The target is an antibiotic biosynthesis monooxygenase family protein from Marinobacterium.

Target sequence: MYARHLTFRSTPDNRPEIEAFAGEVYAFFQTLDGFVSVVFGVSEDETEYGSFSLWDTREAAENAGRRAGEEIATRHKRVMMTKAEVKYFEAFSPAQLNRRD

Starting antibody Fv, numbered sequentially along each chain: VH: DVQLQESGPSLVKPSQTLSLTCSVTGDSSSFLIWSWIRKFPGNRLEYMGYVVGNKPSFYNPSLKSRISITRDTSKNQYYLDLNSVTTEDTATYYCANFNSDYWGQGTLVTVSA VL: DIVLTQSPATLSVTPGNSVSLSCRASQSVRRLLHWYQQKSHESPRLLIKYAKKLESGIPSRFRGRGRGTRFRLSINSVETEDFGMYFCQQLFSQLKTFGGGTKLEIK

In silico complex, binder last:
């Protein structure tokens, strides 16, 4: 499994539109092969926004990112005030994680 | 800019399937998620559901298995099918995008014998 | 389902006076709330996005406020063209529910 970490900067005033944008991305991700989960977050001062998504394969994560960029993010370009920074991580789970859930 | 236009029959008989088309024109290539909304006599609005790409993604539980929302990407069209209609399904039907920024003009469908 | 309760159900006003319409959500929808105007035989017209952002082309006499569970739409100096139905819609959940509406009518 692979995690995809995306971040960009914006403003506190843009937060409601970014939350609606995240809803679009989540609805889209749920239709894609290999999607496992996603969490969306914002920094305490509401100037940095991001997503952490989990996929069966790196290819699934990369395809999802490319399609979300082309098909959704273009409509929200105004609130993405910096180029998105994207990183990929090979996912691993320590044994304790399975017991907490 | 994007324009939405609903089309289909204005009269449907009880127990039949109501079928409507939403045609999307203009700069629609970036729109992925489309929804259907209806307005009953008496000014009540009901969110019906949405489709993401060409996969059904969410339906209002009150409509259960009666509803199907689909997309034909080659024609830039979205469809609503509502099975087993009754007179209570008489409403004005609208297509709209996911966050309801854009609405069609609406089409009145009357369900009557 | 998130229930949106609009009050009053009907509001009678003389043109030139100001009004305030209420929308309450059964749980927090943060700022994910839109306001619409709908006149007879027309499609809904988006007025306010995300609780307080005025839509392009909407007169500045319209103002939205609120967050969480309590929202208001204000109209300063109501004009004759403003009479009709007003609806709120939440965008927080998948089922993007609407309020029951407030009818703004001439006194």
């Amino acid at each position: 499994m692979y995690a995809r970490h995306l971040t960009f900067r914006s403003t506190p005033d843009n937060r409601p539109e970014i939350e609606a944008f995240a809803g679009e991305v989540y609805a889209f991700f749920q239709t894609l092969d290999g999607f496992v989960s996603v969490v969306f977050g914002v920094s305490e001062d509401e100037t940095e926004y991001g997503s952490f998504s989990l996929w069966d394969t790196r290819e699934a994560a990369e395809n999802a990112g490319r399609r979300a960029g082309e098909e959704i993010a273009t409509r929200h370009k105004r609130v993405m005030m910096t180029k998105a920074e994207v990183k990929y991580f090979e996912a691993f789970s320590p044994a304790q994680l399975n017991r907490r859930d | 800019d994007v324009q939405l236009q609903e089309s289909g029959p204005s009269l449907v008989k009880p127990s039949q399937t109501l079928s409507l088309t939403c045609s999307v024109t203009g700069d629609s290539s970036s729109f992925l998620i489309w929804s259907w909304i209806r307005k009953f006599p008496g000014n009540r609005l009901e969110y019906m559901g949405y489709v993401v790409g060409n996969k059904p993604s969410f339906y209002n539980p009150s409509l259960k298995s009666r509803i199907s929302i689909t997309r034909d990407t080659s024609k830039n069209q979205y469809y609503l099918d509502l099975n087993s209609v009754t007179t209570e399904d008489t409403a004005t039907y609208y297509c709209a995008n996911f966050n309801s920024d854009y609405w069609g003009q609406g089409t009145l469908v009357t369900v009557s014998a | 389902d998130i229930v949106l309760t609009q009050s009053p159900a009907t509001l009678s006003v003389t043109p030139g006076n100001s009004v305030s319409l209420s929308c309450r959500a059964s749980q927090s929808v943060r700022r994910l709330l839109h306001w619409y105007q709908q006149k007879s035989h027309e499609s809904p017209r988006l007025l306010i996005k995300y609780a307080k952002k005025l839509e392009s082309g909407i007169p500045s006499r319209f103002r939205g406020r609120g967050r969480g569970t309590r929202f208001r739409l204000s109209i300063n100096s109501v004009e004759t063209e403003d009479f009709g139905m007003y609806f709120c819609q939440q965008l927080f959940s998948q089922l993007k529910t609407f309020g029951g509406g407030t009818k703004l009518e001439i006194k």

Every structure and binding outcome here is predicted, and none is measured.

## Mutant 1

What follows from heavy D101E with light R31M/Y50F? Heavy D101 has no steady target contact, light R31 rests on target P16 near R15, and light Y50 covers target P16, E17 and A20.

The mutant ranks higher and becomes the baseline. Both light positions keep their packing, and heavy S30 gains a backbone hydrogen bond to target R75. Removing a positive charge beside target R15 may relieve repulsion, though no mutation is tested separately.

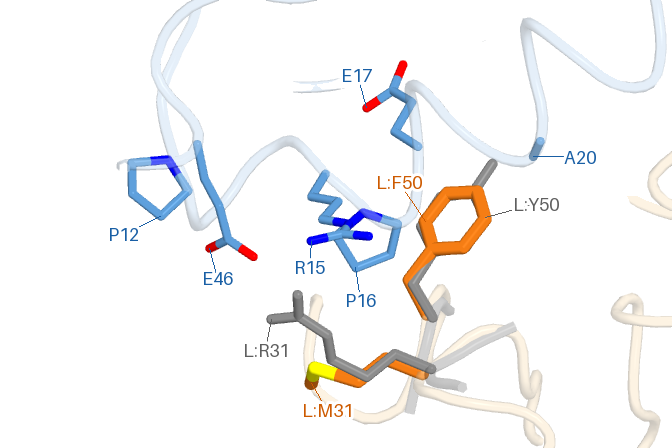
Light Y50F and R31M near target R15, P16, E17 and A20, with old side chains gray, new ones orange and target residues blue. Only one of the repeated predictions is pictured each time, with dashes for its possible hydrogen bonds; the text follows the consensus of the predictions, so the two can differ.

## Mutant 2

Heavy N99 only grazes target A20 and E24, so what does heavy N99I do?

It is predicted to be tolerated, ranking about level, and the baseline stays. The isoleucine finds no lasting contact, suggesting that the asparagine contributes little.

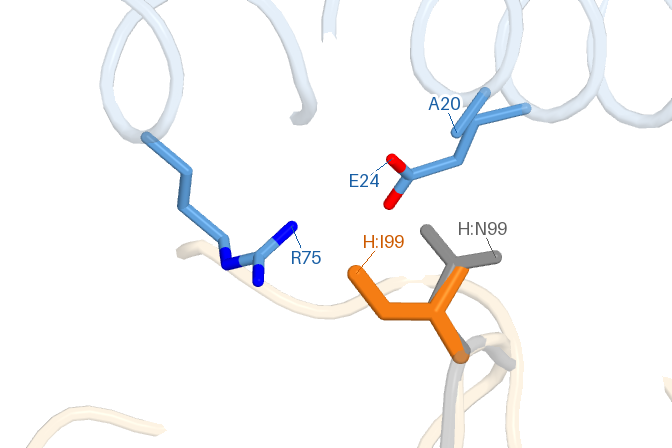
Heavy N99I with target A20, E24 and R75.

## Mutant 3

How does heavy S29T/I33L/F98L fare? Heavy S29 makes no steady contact, heavy I33 leans on target E24, and heavy F98 lies against target G23 and E24.

It ranks far lower, with no reliable pose. Each mutation is chemically conservative, so side-chain shape may matter against this helix.

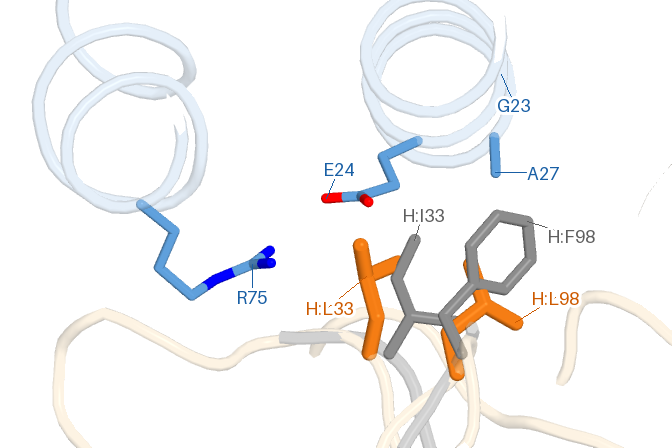
Heavy I33L/F98L beside target G23, E24 and A27.

## Mutant 4

What about heavy Y50L/F98R with light R30W? Heavy Y50 touches target A27, heavy F98 meets target G23 and E24, and light R30 forms a salt bridge with target E19.

The predicted effect is strongly negative. The antibody cannot be placed with confidence, perhaps because two contacting rings and a salt-bridging charge go at once.

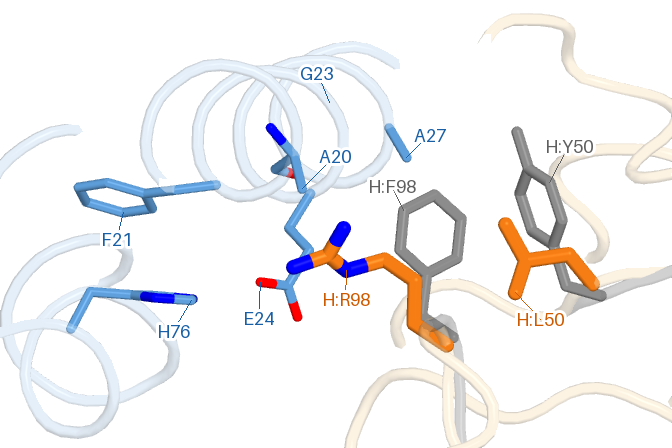
Heavy Y50L/F98R, overlaid on the baseline pose, near target G23, E24 and A27.

## Mutant 5

Where does light R30Y/M31L land? Light R30 pairs with target E19 while sitting near the like-charged target R15, and light M31 rests on target P16.

This mutant ranks worse. Leucine keeps the proline contact, but tyrosine has no steady partner, and the salt bridge from light K53 to target E17 also disappears. The lost charge pairs probably outweigh any relief from repulsion.

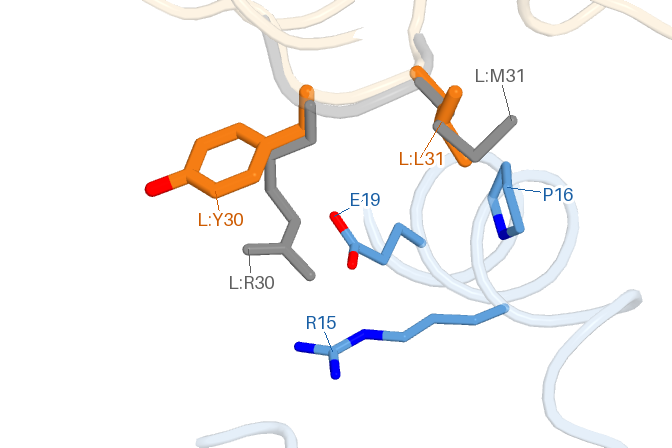
Light R30Y/M31L with target R15, P16 and E19.

## Mutant 6

What happens with heavy F98Y/N99I and light K53R? Heavy F98 covers target G23 and E24, heavy N99 brushes target A20 and E24, and light K53 pairs with target E17 near R78.

The combination ranks lower. Heavy Y98 retains only target E24, heavy I99 grazes target A20, and light R53 trades the salt bridge for hydrogen bonds to target N14 and the D13 backbone. Heavy F31 gains target F28 and E71, while heavy S30 loses target R75 and heavy L32 loses target F28. Since heavy N99I alone is tolerated, the other mutations are likelier causes.

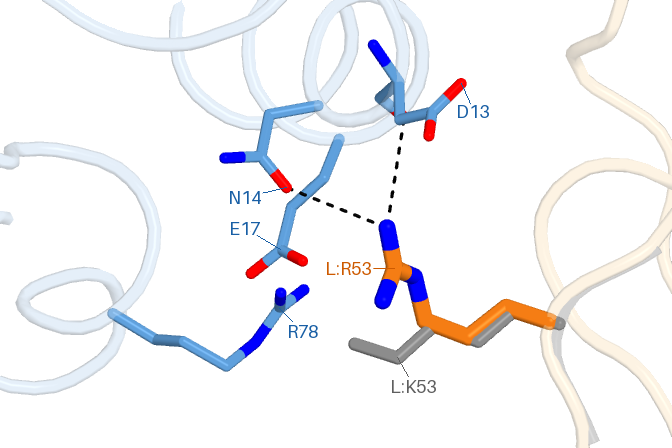
Light K53R among target D13, N14, E17 and R78.

## Mutant 7

What comes of heavy S30L/S57E/N99E? Heavy S30 contacts target R75, partly through a backbone hydrogen bond. Heavy S57 skims target T31, and heavy N99 skims target A20 and E24.

The set is predicted to be severely damaging, and no dependable pose emerges. A glutamate near target E24 could be repelled, although that cause is not isolated.

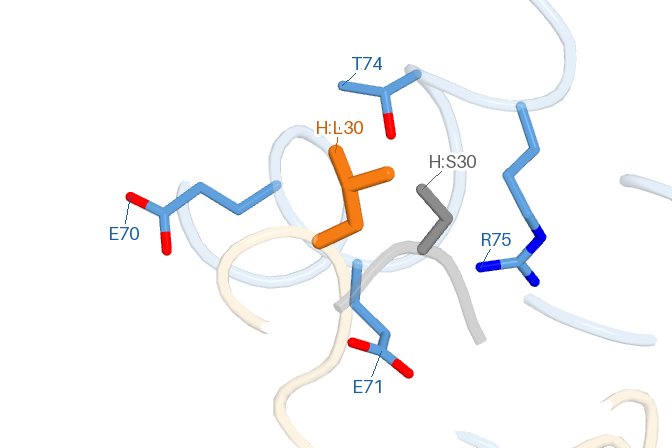
Heavy S30L near target E71, T74 and R75.

## Mutant 8

How do heavy S30E/I33W and light R30Q compare with the baseline? The old residues contact target R75, E24 and E19, respectively.

They rank far worse, leaving the binding geometry uncertain. Tryptophan may crowd the helix, and neutral glutamine cannot preserve the salt bridge.

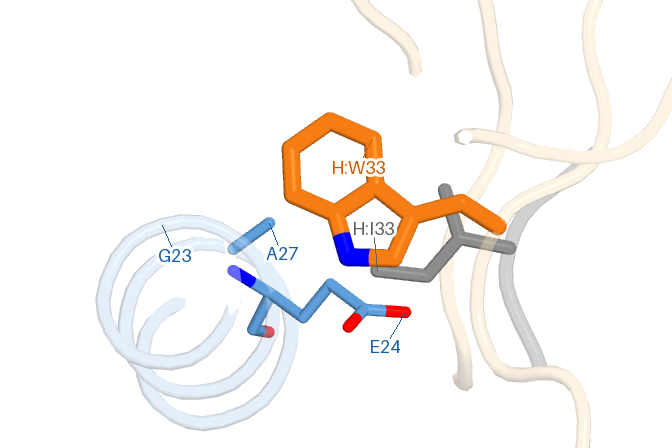
Heavy I33W, superimposed on the baseline pose, beside target G23, E24 and A27.

## Mutant 9

What does heavy Y50L/K55T do? Heavy Y50 sits against target A27, while heavy K55 lies along target T31 and hydrogen-bonds to its backbone.

The predicted effect is sharply negative. There is no trustworthy pose to inspect, but threonine may fall short of that backbone, and the leucine may also contribute.

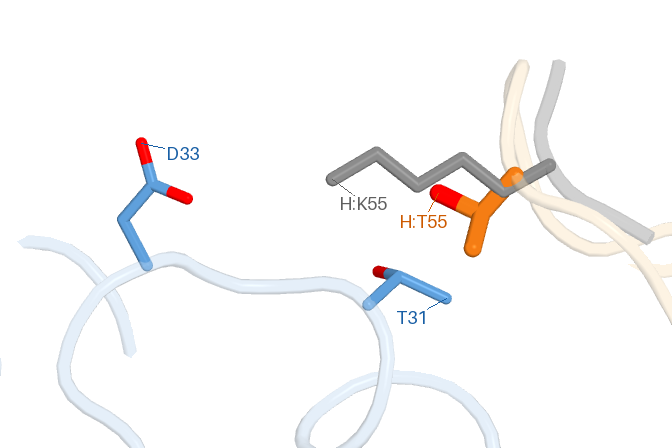
Heavy K55T with target T31 and D33.

## Mutant 10

And heavy K55F with light L32V? Heavy K55 holds target T31, and light L32 nestles against target P16 and E19.

The pair ranks much lower and yields no convincing placement. Phenylalanine cannot donate the lysine's hydrogen bond, and valine has less reach than leucine; either could matter.

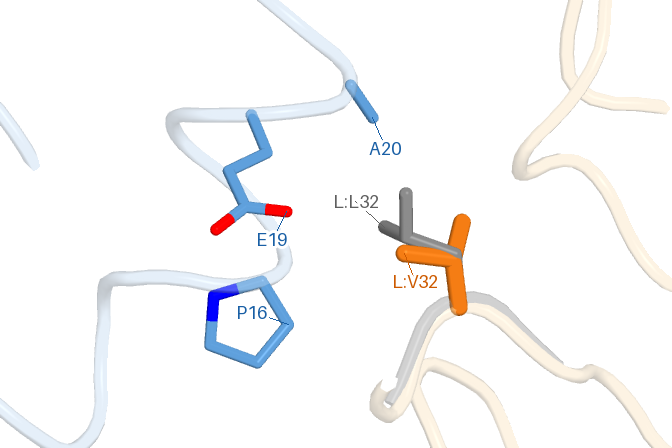
Light L32V, laid onto the baseline pose, near target P16, E19 and A20.

## Mutant 11

Where does heavy F31L/N99F fall? Heavy F31 presses on target R75, and heavy N99 lightly touches target A20 and E24.

It ranks far below the baseline, with its pose unresolved. An aromatic face suits arginine, so losing it may be costly, or the new ring may not fit.

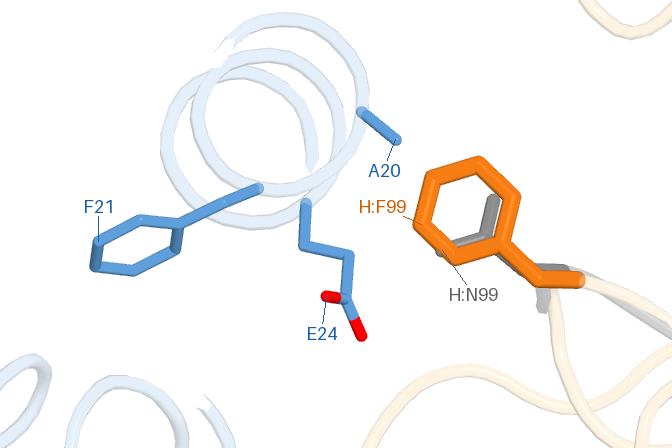
Heavy N99F, overlaid on the baseline pose, with target A20, F21 and E24.

## Mutant 12

What results from heavy Y50I with light K96R? Heavy Y50 rests on target A27, and light K96 has no steady target partner.

The pair is predicted to be advantageous and becomes the baseline. Isoleucine only grazes target A27, and arginine makes no lasting contact. However, new hydrogen bonds join heavy S57 to the target A27 backbone and light Q94 to target Q30. The mutations may act indirectly, letting neighboring loops settle against the helix.

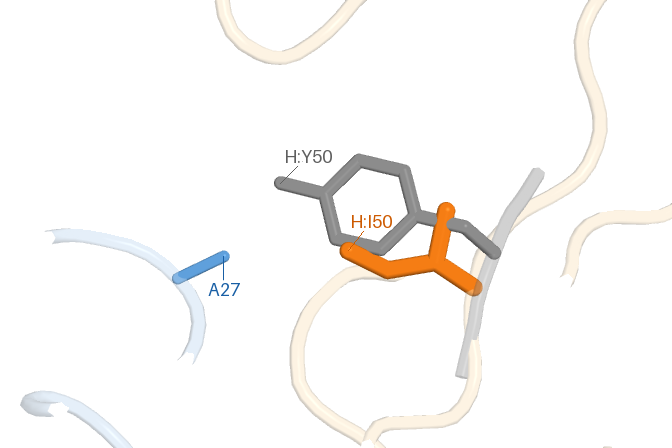
Heavy Y50I beside target A27.

## Mutant 13

Heavy L32 fits against target F28, E71 and I72, so how does heavy L32K fare?

It ranks higher and is carried forward. Lysine makes no steady target contact, while light Q94 gains packing against target Y26. These contacts do not readily explain the improvement.

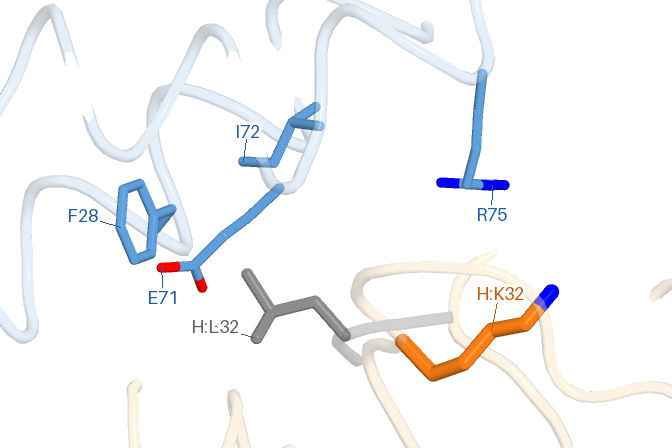
Heavy L32K with target F28, E71 and I72.

## Mutant 14

What happens with heavy K32L/S57G? Heavy K32 lacks a steady partner, and heavy S57 hydrogen-bonds to target Q30 and the A27 backbone.

The predicted effect is positive, making this the baseline. Leucine regains target F28, E71 and I72, glycine has no lasting contact, and heavy V52 loses target A27. Only heavy S57G separates this design from mutant 12, so glycine appears helpful, possibly by freeing the loop's backbone.

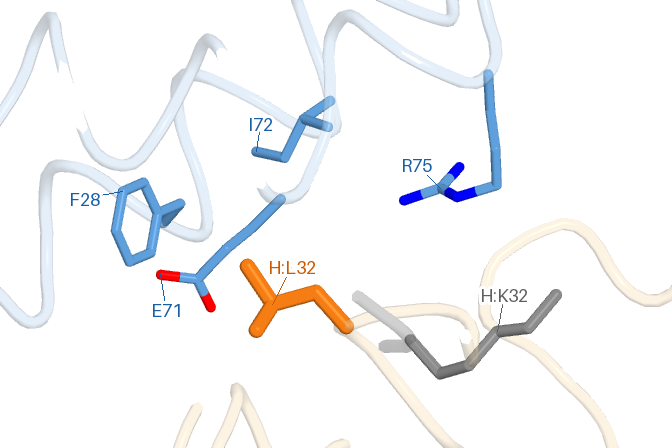
Heavy K32L with target F28, E71 and I72.

## Mutant 15

Heavy F98 now lies against target E24, so what does heavy F98A change?

The mutant ranks worse. Alanine loses that contact, light L32 loses target A20, and light Q94 loses target Y26, although heavy V52 regains target A27. The ring probably helps seat both chains.

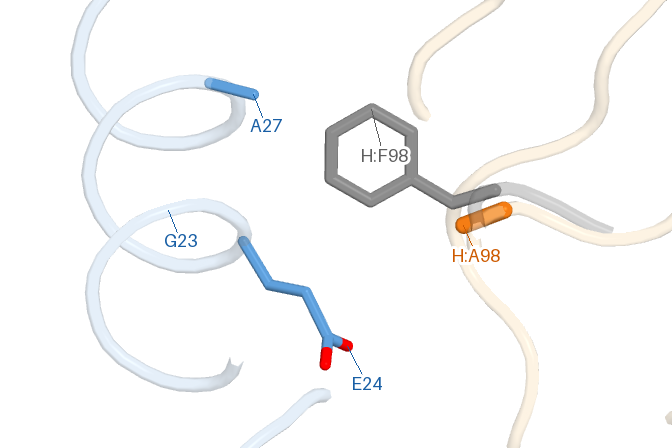
Heavy F98A near target G23, E24 and A27.

## Mutant 16

How does heavy L32Y/I50R compare? Heavy L32 contacts target F28, E71 and I72, while heavy I50 just reaches target A27.

It is predicted to be highly damaging, with no reliable pose. Tyrosine may be too bulky, or arginine may bury an unpaired charge.

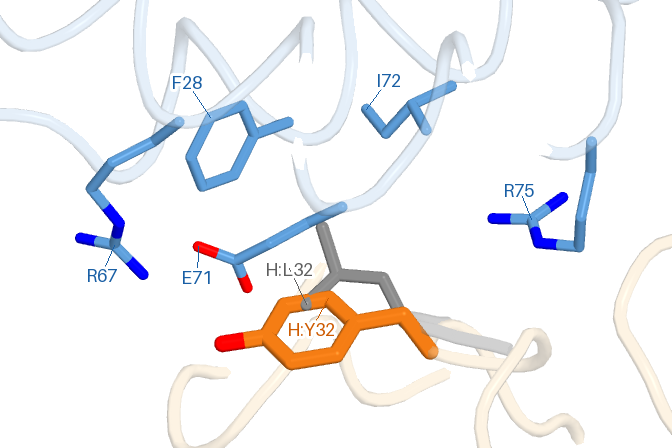
Heavy L32Y, superimposed on the baseline pose, near target F28, E71 and I72.

## What the predictions favor

The best design is mutant 14, which ranks far higher than the start and carries heavy Y50I/S57G/D101E and light R31M/Y50F/K96R.

Its sequence: VH: DVQLQESGPSLVKPSQTLSLTCSVTGDSSSFLIWSWIRKFPGNRLEYMGIVVGNKPGFYNPSLKSRISITRDTSKNQYYLDLNSVTTEDTATYYCANFNSEYWGQGTLVTVSA VL: DIVLTQSPATLSVTPGNSVSLSCRASQSVRMLLHWYQQKSHESPRLLIKFAKKLESGIPSRFRGRGRGTRFRLSINSVETEDFGMYFCQQLFSQLRTFGGGTKLEIK

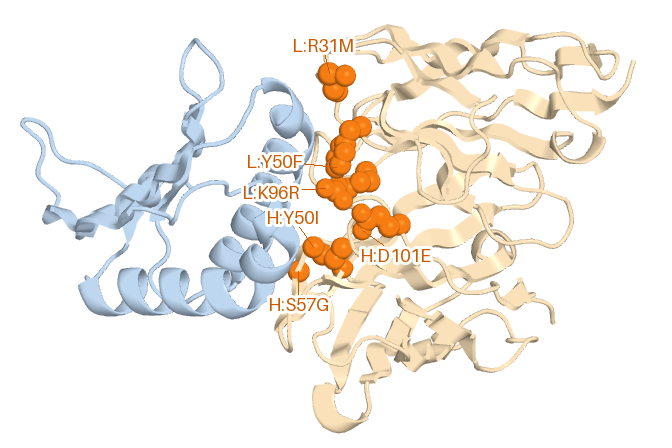
The final complex, with the target pale blue, the antibody pale orange and side chains that differ from the start as orange spheres.

Its confidently predicted interface relies largely on nonpolar side chains lying against target helices. On the light chain, the predictions favor M31, L32 and F50 over the patch around target P16 and A20, a positive R30 to pair with target E19, and a polar Q94 at target Y26 and Q30.

On the heavy chain, they favor F98 and I33 against target E24, an aromatic F31 at target R75, and V52 and a long K55 at target T31. Heavy L32 covers target F28 and I72, although lysine also ranks well there. Isoleucine at heavy 50 and glycine at heavy 57 suit the model despite little direct contact.

The predictions disfavor replacing heavy F98, most directly shown with alanine. Mutants that replace light R30, heavy I33 or heavy K55, or put leucine or arginine at heavy 50, also rank lower, but those warnings rest on combined mutations.